Researcher: Which surface does this antibody Fv cover on its target, a PTS EIIA type-2 domain-containing protein from Erysipelotrichales?

Target: MTFFSSSLFLANEDTPNRDDVLPLLCKSMEELEYVNEGFLTSVMIRETAASTAFGNIAIPHSMEMEALKTCIGVAISQKGIRWDNHIVHVVLLVALNKIDKQIFHDLYEALVDLFSKEDVMERMKECTTFAQFEHMICTSISYQEEETA

Starting design: VH: DVQLQESGPSLVKPSQTLSLTCSVTGDSVSKGMWSWIRKFPGNRLEYMGYVEGNGLKIYNPSLKSRISITRDTSKNQYYLDLNSVTTEDTATYYCANALKLYWGQGTLVTVSA VL: DIVLTQSPATLSVTPGNSVSLSCRASQSVSTRLHWYQQKSHESPRLLIKAASERVSGIPSRFSGSGSGTDFTLSINSVETEDFGMYFCQQTDSIIPTFGGGTKLEIK

In silico complex, binder last:
């Protein structure tokens, strides 16, 4: 997927809580000029409305604040990240440019379908590098396409 | 000051698509979170799904293959389409703002041959 | 799915008496639990948000307590206008769920 990058990837960081992870990812996005200042606050407003955690993942995002460039920040934790009343192992922070709003629903569903598979999640927990993560994503997408064809 | 009003048919035949409109005044459907909720006979409530200002649509998995929520920001309306209905879909349907927790008046839809 | 179990299903009370309505969650929802009242032929009305925060305009005889899995809506000195259905809702999951409701009726 073209929205991931090594500059927006955290693995084996000691980030025990949502409030440790989101500031790091948002700061990286701001430094890359993919989002404007205030993006973290906008993401937290969405989280307050309803948790974005689902199973072992969280997909934090903003309801209204548009990104300068669509990107996905990734945090992987073998120990887990406390997300309110959930423990998640993969965080996918989505920043969305308005040009990509039409695909956001499909992107979201693809991420949920992929990370809902127990075998994918167990392998994902073991990722320590962006290259491993990227390989897992590409391999998992190809496997899904072969099964539905 | 915010008002939500459901509109659409009160009777739908099995296998057809149930289509409803929510008209919103006092707020913008281009922002926030906008949902559909239904109440079955016997008072059981089911959260059907919602759409966010960013275009994200979250559907109840029990309805995922049949439900579509869309919006028209120029008319300040959002819509429910529920495909392949059966008599089990007979319910009162509400639109609601998922952030401010305001509900529309509700509209009864009966699915009957 | 997070299942919310409300009890009792029906509660008969004489106006002036106090009651407590229970909502139990199948897993912790912290304080992301809300209470609604629905009178006949009306839309649901939010009473209490976030377990204990009374919404502006709601009479002080309504109060909410609890966190985690066990929640209570209390109505001190029930008035005739209070009869109807009461629902709890959790918003801890990405798709919210509702309890089955408690019908409050005149004894």
């Amino acid at each position: 997927m073209t929205f991931f990058s090594s500059s927006l990837f955290l693995a084996n960081e000691d980030t025990p809580n949502r409030d440790d992870v989101l500031p790091l990812l948002c700061k990286s996005m701001e430094e890359l000029e993919y989002v404007n200042e205030g993006f973290l606050t906008s993401v937290m407003i969405r989280e307050t409305a309803a948790s974005t955690a689902f199973g072992n993942i969280a997909i934090p995002h903003s309801m209204e604040m548009e990104a300068l460039k669509t990107c996905i920040g990734v945090a992987i934790s073998q120990k887990g990240i406390r997300w309110d009343n959930h423990i998640v192992h993969v965080v996918l922070l989505v920043a969305l440019n308005k040009i990509d709003k039409q695909i956001f629903h499909d992107l979201y569903e693809a991420l949920v379908d992929l990370f809902s598979k127990e075998d994918v999640m167990e392998r994902m927990k073991e990722c320590t590098t962006f290259a491993q993560f990227e390989h897992m994503i590409c391999t998992s997408i190809s496997y899904q396409e072969e099964e539905t064809a | 000051d915010v008002q939500l009003q459901e509109s659409g048919p009160s009777l739908v035949k099995p296998s057809q698509t149930l289509s409803l409109t929510c008209s919103v005044t006092g707020d913008s459907v281009s922002k926030g979170m906008w949902s559909w909720i239904r109440k079955f006979p016997g008072n059981r409530l089911e959260y059907m799904g919602y759409v966010e200002g960013n275009g994200l649509k979250i559907y109840n998995p029990s309805l995922k293959s049949r439900i579509s929520i869309t919006r028209d920001t120029s008319k300040n309306q959002y819509y429910l389409d529920l495909n392949s209905v059966t008599t089990e879909d007979t319910a009162t349907y509400y639109c609601a703002n998922a952030l401010k927790l305001y509900w529309g008046q509700g509209t009864l839809v009966t699915v009957s041959a | 799915d997070i299942v919310l179990t409300q009890s009792p299903a029906t509660l008969s009370v004489t106006p002036g008496n106090s009651v407590s309505l229970s909502c139990r969650a199948s897993q912790s929802v912290s304080t992301r639990l809300h209470w609604y009242q629905q009178k006949s032929h009306e839309s649901p009305r939010l009473l209490i948000k976030a377990a204990s925060e009374r919404v502006s305009g709601i009479p002080s005889r309504f109060s909410g307590s609890g966190s985690g899995t066990d929640f209570t809506l209390s109505i001190n000195s029930v008035e005739t206008e209070d009869f109807g259905m009461y629902f709890c809702q959790q918003t801890d999951s990405i798709i919210p769920t509702f309890g089955g409701g408690t019908k409050l009726e005149i004894k």

Modeller: It covers the helix and loop around R46 to S51, the loops at H61 to E64 and around D84, and the helix bearing F104 and Y108. Target residues have no prefix; H: and L: mark the binder's heavy and light chains, each numbered sequentially. All structures and binding changes here are computed predictions, not observations.

Researcher: Would H:G32→D/H:Y50→K make the binder better?

Modeller: Probably not; it looks far worse. Originally, the H:G32 backbone in CDR-H1 hydrogen-bonds to E64, and H:Y50 in CDR-H2 to R46. The variant cannot be placed reliably, but each mutation may bring like charges together.

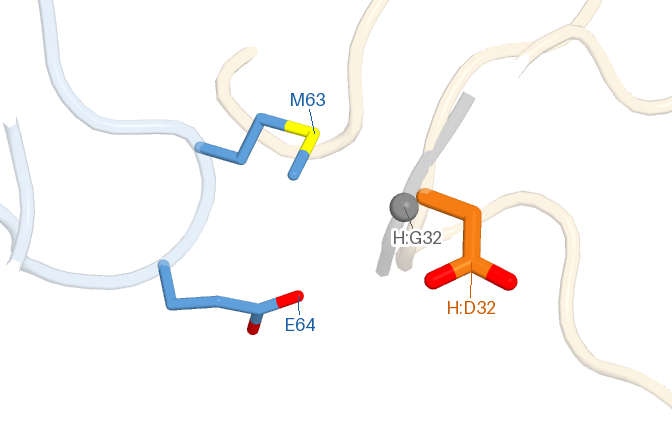
H:G32→D is shown beside M63 and E64, with the old side chain gray, the new one orange and target residues blue. Dashes in these pictures mark polar contacts in a single prediction; some don't hold up in repeat predictions, and the text doesn't count them.

Researcher: How would you rate H:G32→F/H:Y50→D?

Modeller: Harmful, most likely. H:F32 keeps the backbone bond to E64, but H:D50 makes no lasting contact, and H:E52 slips off M63. Aspartate may be too short to reach R46, though either mutation could be responsible.

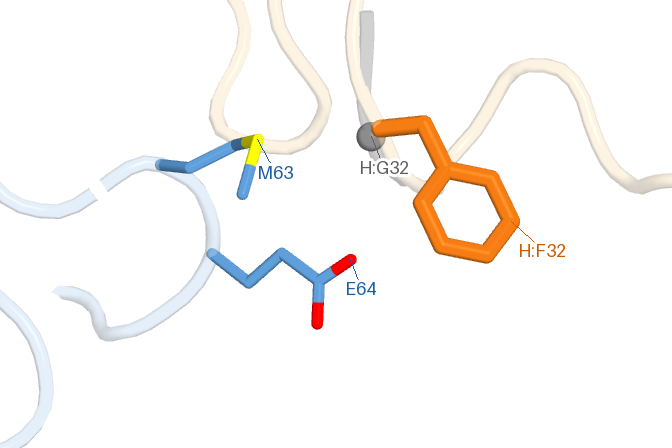
H:G32→F is shown with M63 and E64.

Researcher: Would H:G53→E/H:N54→F bind less well than the running best?

Modeller: Yes, less well, by prediction. In CDR-H2, H:N54 hydrogen-bonds to the backbone of S62 and M63; phenylalanine instead lies against H61, L96 and F104. H:E53 adds contacts along M63 to M65, but the bonds from H:G32 to E64 and H:Y50 to R46 disappear. Extra bulk seems a poor exchange for that polar network.

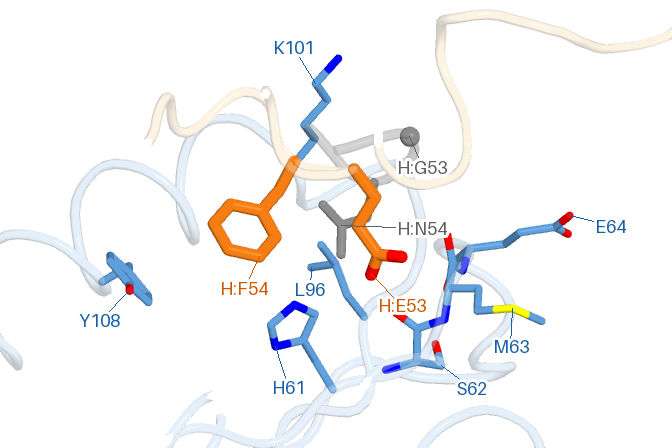
H:G53→E/H:N54→F is shown with nearby residues including H61, M63, E64 and L96.

Researcher: Should H:M33→Y/L:I94→E be considered a downgrade?

Modeller: No, it is modelled as essentially a lateral move. H:Y33 keeps methionine's contact with M63 and trades R46 for A49. In CDR-L3, L:E94 hydrogen-bonds to Y108, where isoleucine only rests against it. CDR-H2 loses some packing on H61 and M63, so gains and losses may cancel.

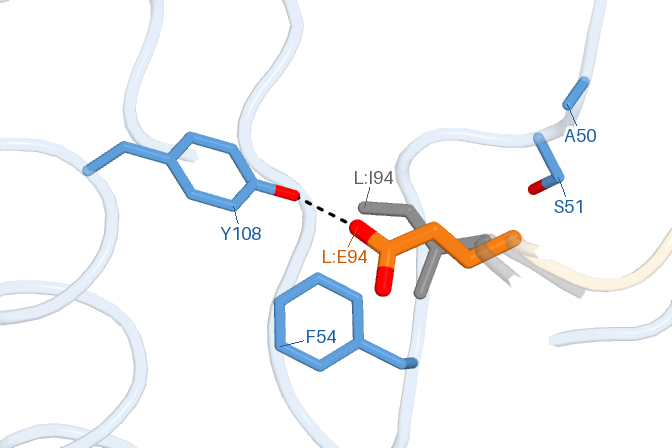
L:I94→E is shown with A50, S51, F54 and Y108.

Researcher: What happens to binding with H:G55→V/H:Y59→Q?

Modeller: It is predicted to get much weaker, leaving the starting design as the running best. In CDR-H2, H:G55 grazes H105 and H:Y59 leans on it. No dependable pose emerges for the variant. Perhaps the loop needs glycine's flexibility, or the tyrosine ring matters.

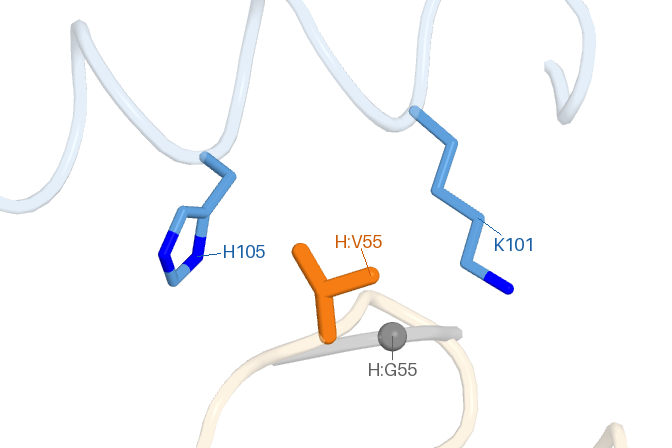
H:G55→V is shown with K101 and H105.

Researcher: Would H:K31→R/L:S30→Y/L:T91→S make the binder better?

Modeller: Probably, yes, and it becomes the running best. H:R31 lies against E64, just like the lysine. In CDR-L1, L:Y30 exchanges serine's hydrogen bond to N85 for contact with D84. In CDR-L3, L:T91 only skims the target, whereas L:S91 hydrogen-bonds to the backbone of T48 and S51. H:G53 also gains a backbone bond to M63, though some packing on H61 goes. The smaller serine may let its loop settle closer, but this step cannot apportion credit.

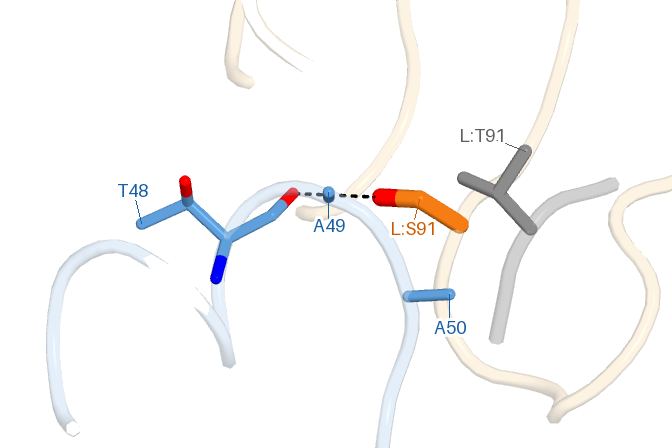
L:T91→S is shown with T48, A49 and A50.

Researcher: How would you rate L:Y30→R/L:D92→N?

Modeller: Harmful, most likely. L:R30 hardly reaches D84, where the tyrosine sits snugly. L:N92 removes a negative charge near D84 but loses aspartate's hydrogen bonds to H86, and L:R32 loses its salt bridge to E47. Those losses plausibly outweigh any relief of repulsion.

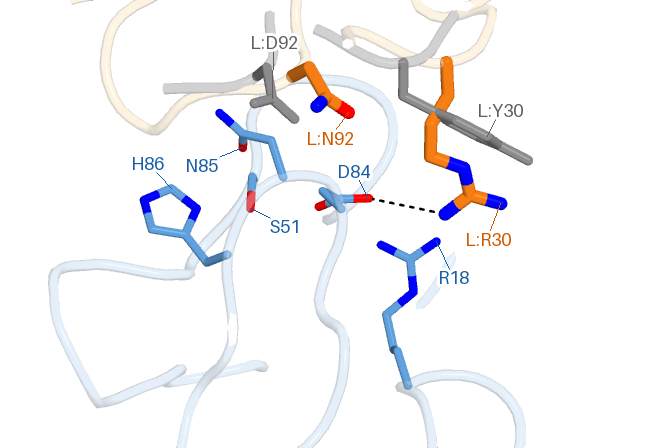
L:Y30→R/L:D92→N is shown with R18, S51, D84, N85 and H86.

Researcher: Would H:G53→M/L:D92→T bind less well than the running best?

Modeller: Yes, it is expected to. H:M53 contacts M63 and E64, but the backbone bonds from H:G53 and H:N54 to M63 vanish, as does that from H:G32 to E64. L:T92 touches D84 and gives up H86. As with glutamate, a side chain replacing H:G53 may displace its neighbours.

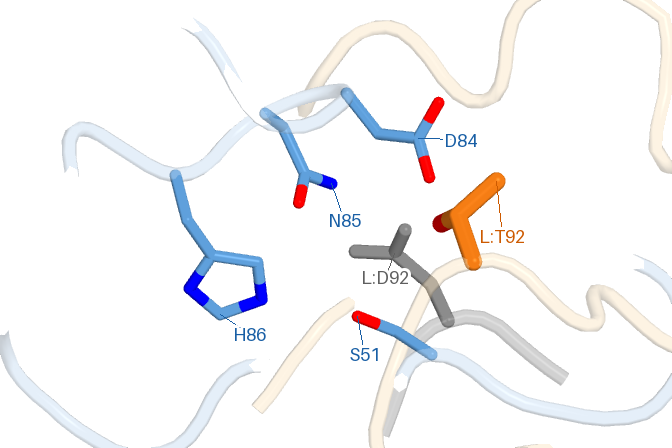
L:D92→T is shown with S51, D84, N85 and H86.

Researcher: Is H:G32→L/H:Y50→F/L:S93→R a downgrade?

Modeller: Yes, a large predicted downgrade. H:L32 meets M63 but drops the bond to E64. H:F50 lacks the hydroxyl for bonding to R46 and makes no stable contact. L:R93, like the serine, only brushes the target. The lost hydrogen bonds are a likely cause.

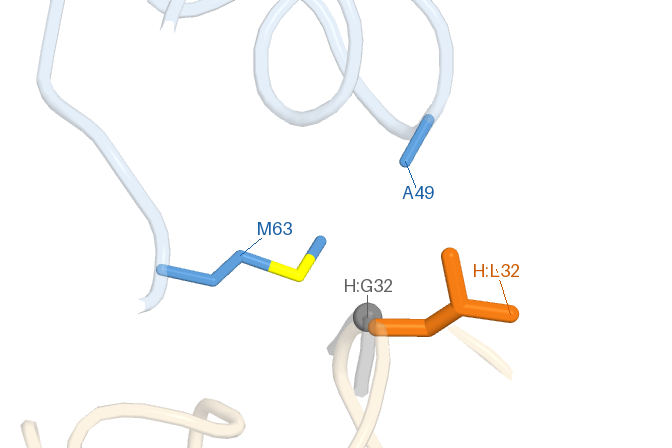
H:G32→L is shown with A49 and M63, with the old binder overlaid on the new pose.

Researcher: What happens if we go with H:S30→H/L:R32→K?

Modeller: Nothing really; computed binding is roughly unchanged, and the running best stands. H:H30 stays at the fringe of E64, like the serine. L:K32 keeps arginine's salt bridge to D84 while losing E47 and S51, suggesting that a positive charge near D84 does much of the work.

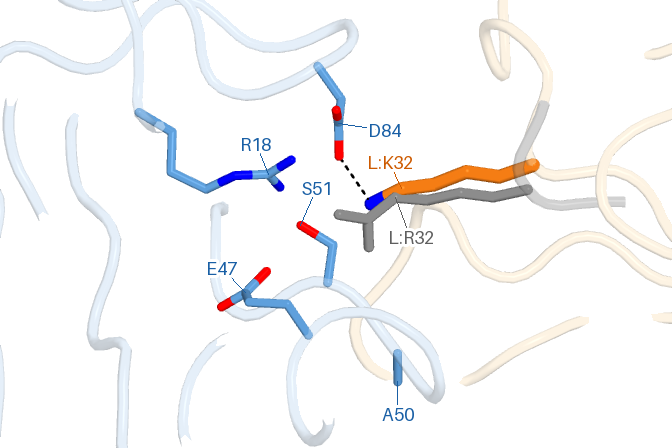
L:R32→K is shown with R18, E47, A50, S51 and D84.

Researcher: Would H:E52→D/L:S91→I/L:P96→Y make the binder better?

Modeller: Probably not; it looks far worse. H:E52 forms a salt bridge with R46 and a hydrogen bond with H61, L:S91 bonds to T48 and S51, and L:P96 grazes A49 and A50. The variant's placement is uncertain, so I can only suggest that aspartate falls short while the larger light-chain residues crowd the target.

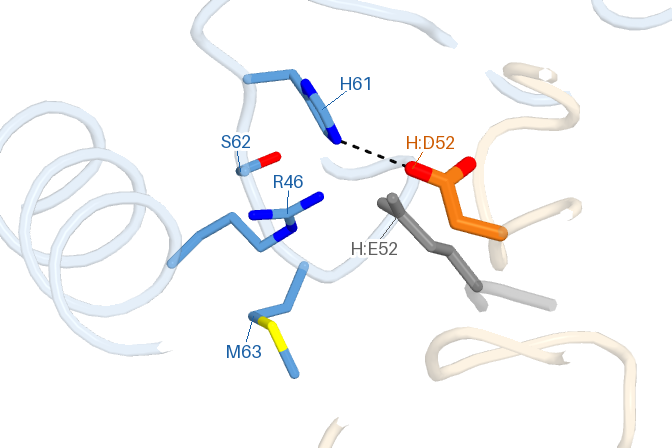
H:E52→D is shown with R46, H61, S62 and M63.

Researcher: How would you rate H:L99→I/L:I94→K?

Modeller: Beneficial, most likely, and both mutations join the running best. In CDR-H3, H:I99 sits against I45 and M63 as leucine does, and L:K94 keeps isoleucine's contact with F54. L:R32 gains packing against E47, but the contacts do little to explain the improvement.

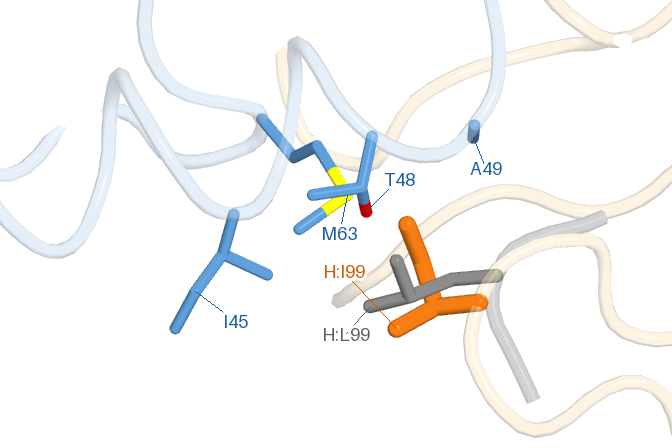
H:L99→I is shown with I45, T48, A49 and M63.

Researcher: Would H:K100→S/L:D92→N bind less well than the running best?

Modeller: Yes, far less well, according to the prediction. Neither H:K100 nor H:S100 holds a contact with the target. L:N92 keeps the bonds to H86 this time and adds one to N85, while L:S28 loses a bond to N85 and H:I99 leaves M63. These shifts hardly account for so large a drop; H:K100 may support CDR-H3 indirectly.

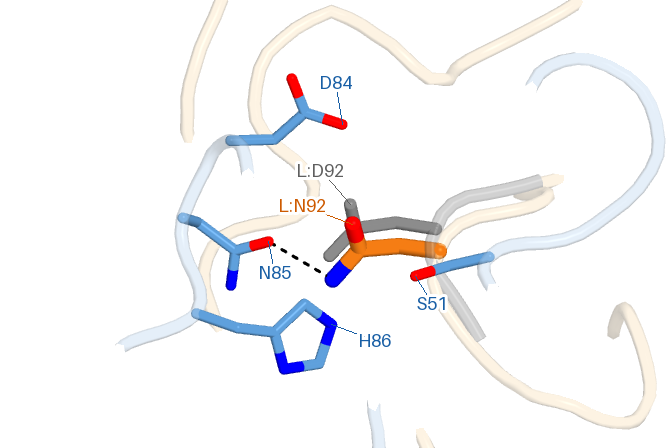
L:D92→N is shown with S51, D84, N85 and H86.

Researcher: Should H:G32→S/H:L56→I/H:I99→L count as a downgrade?

Modeller: Yes, a steep one, as modelled. H:S32 keeps the bond to E64, and the restored H:L99 still meets I45 and M63. H:I56 retains H61 and Y108 but loses F104, as does H:N54, which gains a bond to H105. Uncovering F104 may be costly, though this step also reverses part of an earlier improvement.

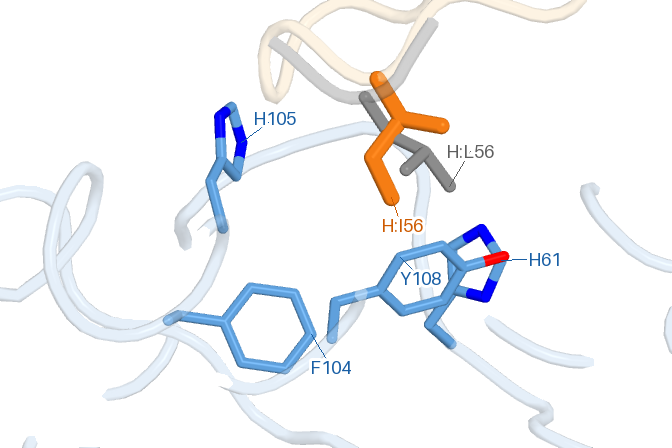
H:L56→I is shown with H61, F104, H105 and Y108.

Researcher: Which design is best overall?

Modeller: The one carrying H:K31→R/H:L99→I/L:S30→Y/L:T91→S/L:I94→K. It is predicted to be far better than the start, with a confidently modelled interface.

Final design: VH: DVQLQESGPSLVKPSQTLSLTCSVTGDSVSRGMWSWIRKFPGNRLEYMGYVEGNGLKIYNPSLKSRISITRDTSKNQYYLDLNSVTTEDTATYYCANAIKLYWGQGTLVTVSA VL: DIVLTQSPATLSVTPGNSVSLSCRASQSVYTRLHWYQQKSHESPRLLIKAASERVSGIPSRFSGSGSGTDFTLSINSVETEDFGMYFCQQSDSKIPTFGGGTKLEIK

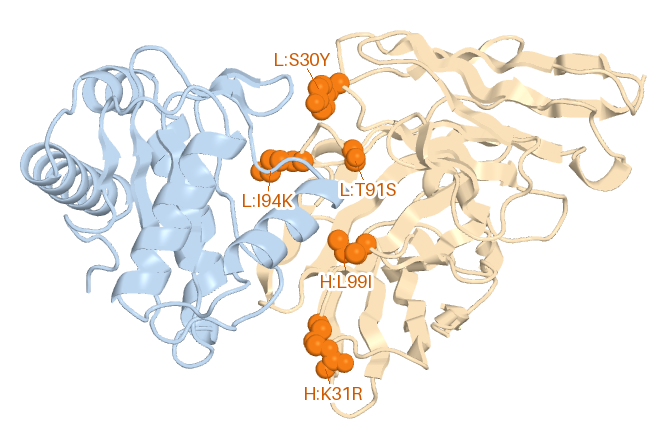
The whole final complex is shown with the target pale blue, the binder pale orange and side chains that differ from the start as orange spheres.

Researcher: What does this target want from a binder?

Modeller: The predictions favor a polar centre: H:Y50's hydroxyl and H:E52's long acidic side chain at R46, with H:G32, H:G53 and H:N54 hydrogen-bonding along S62 to E64. Beside it they favor hydrophobic packing, with H:L56 against H61, F104 and Y108, and H:I99 against I45 and M63.

On the light chain, they favor a small polar L:S91 by T48 and S51, L:D92 at H86, and a positive charge like L:R32 near D84. L:Y30 against D84, L:K94 against F54 and H:R31 against E64 also fit.

They argue against replacing the glycines H:G32, H:G53 and H:G55, shortening the partners of R46, adding bulk near A49, or changing L:D92. Since every step combines mutations, each preference for a single position remains an inference.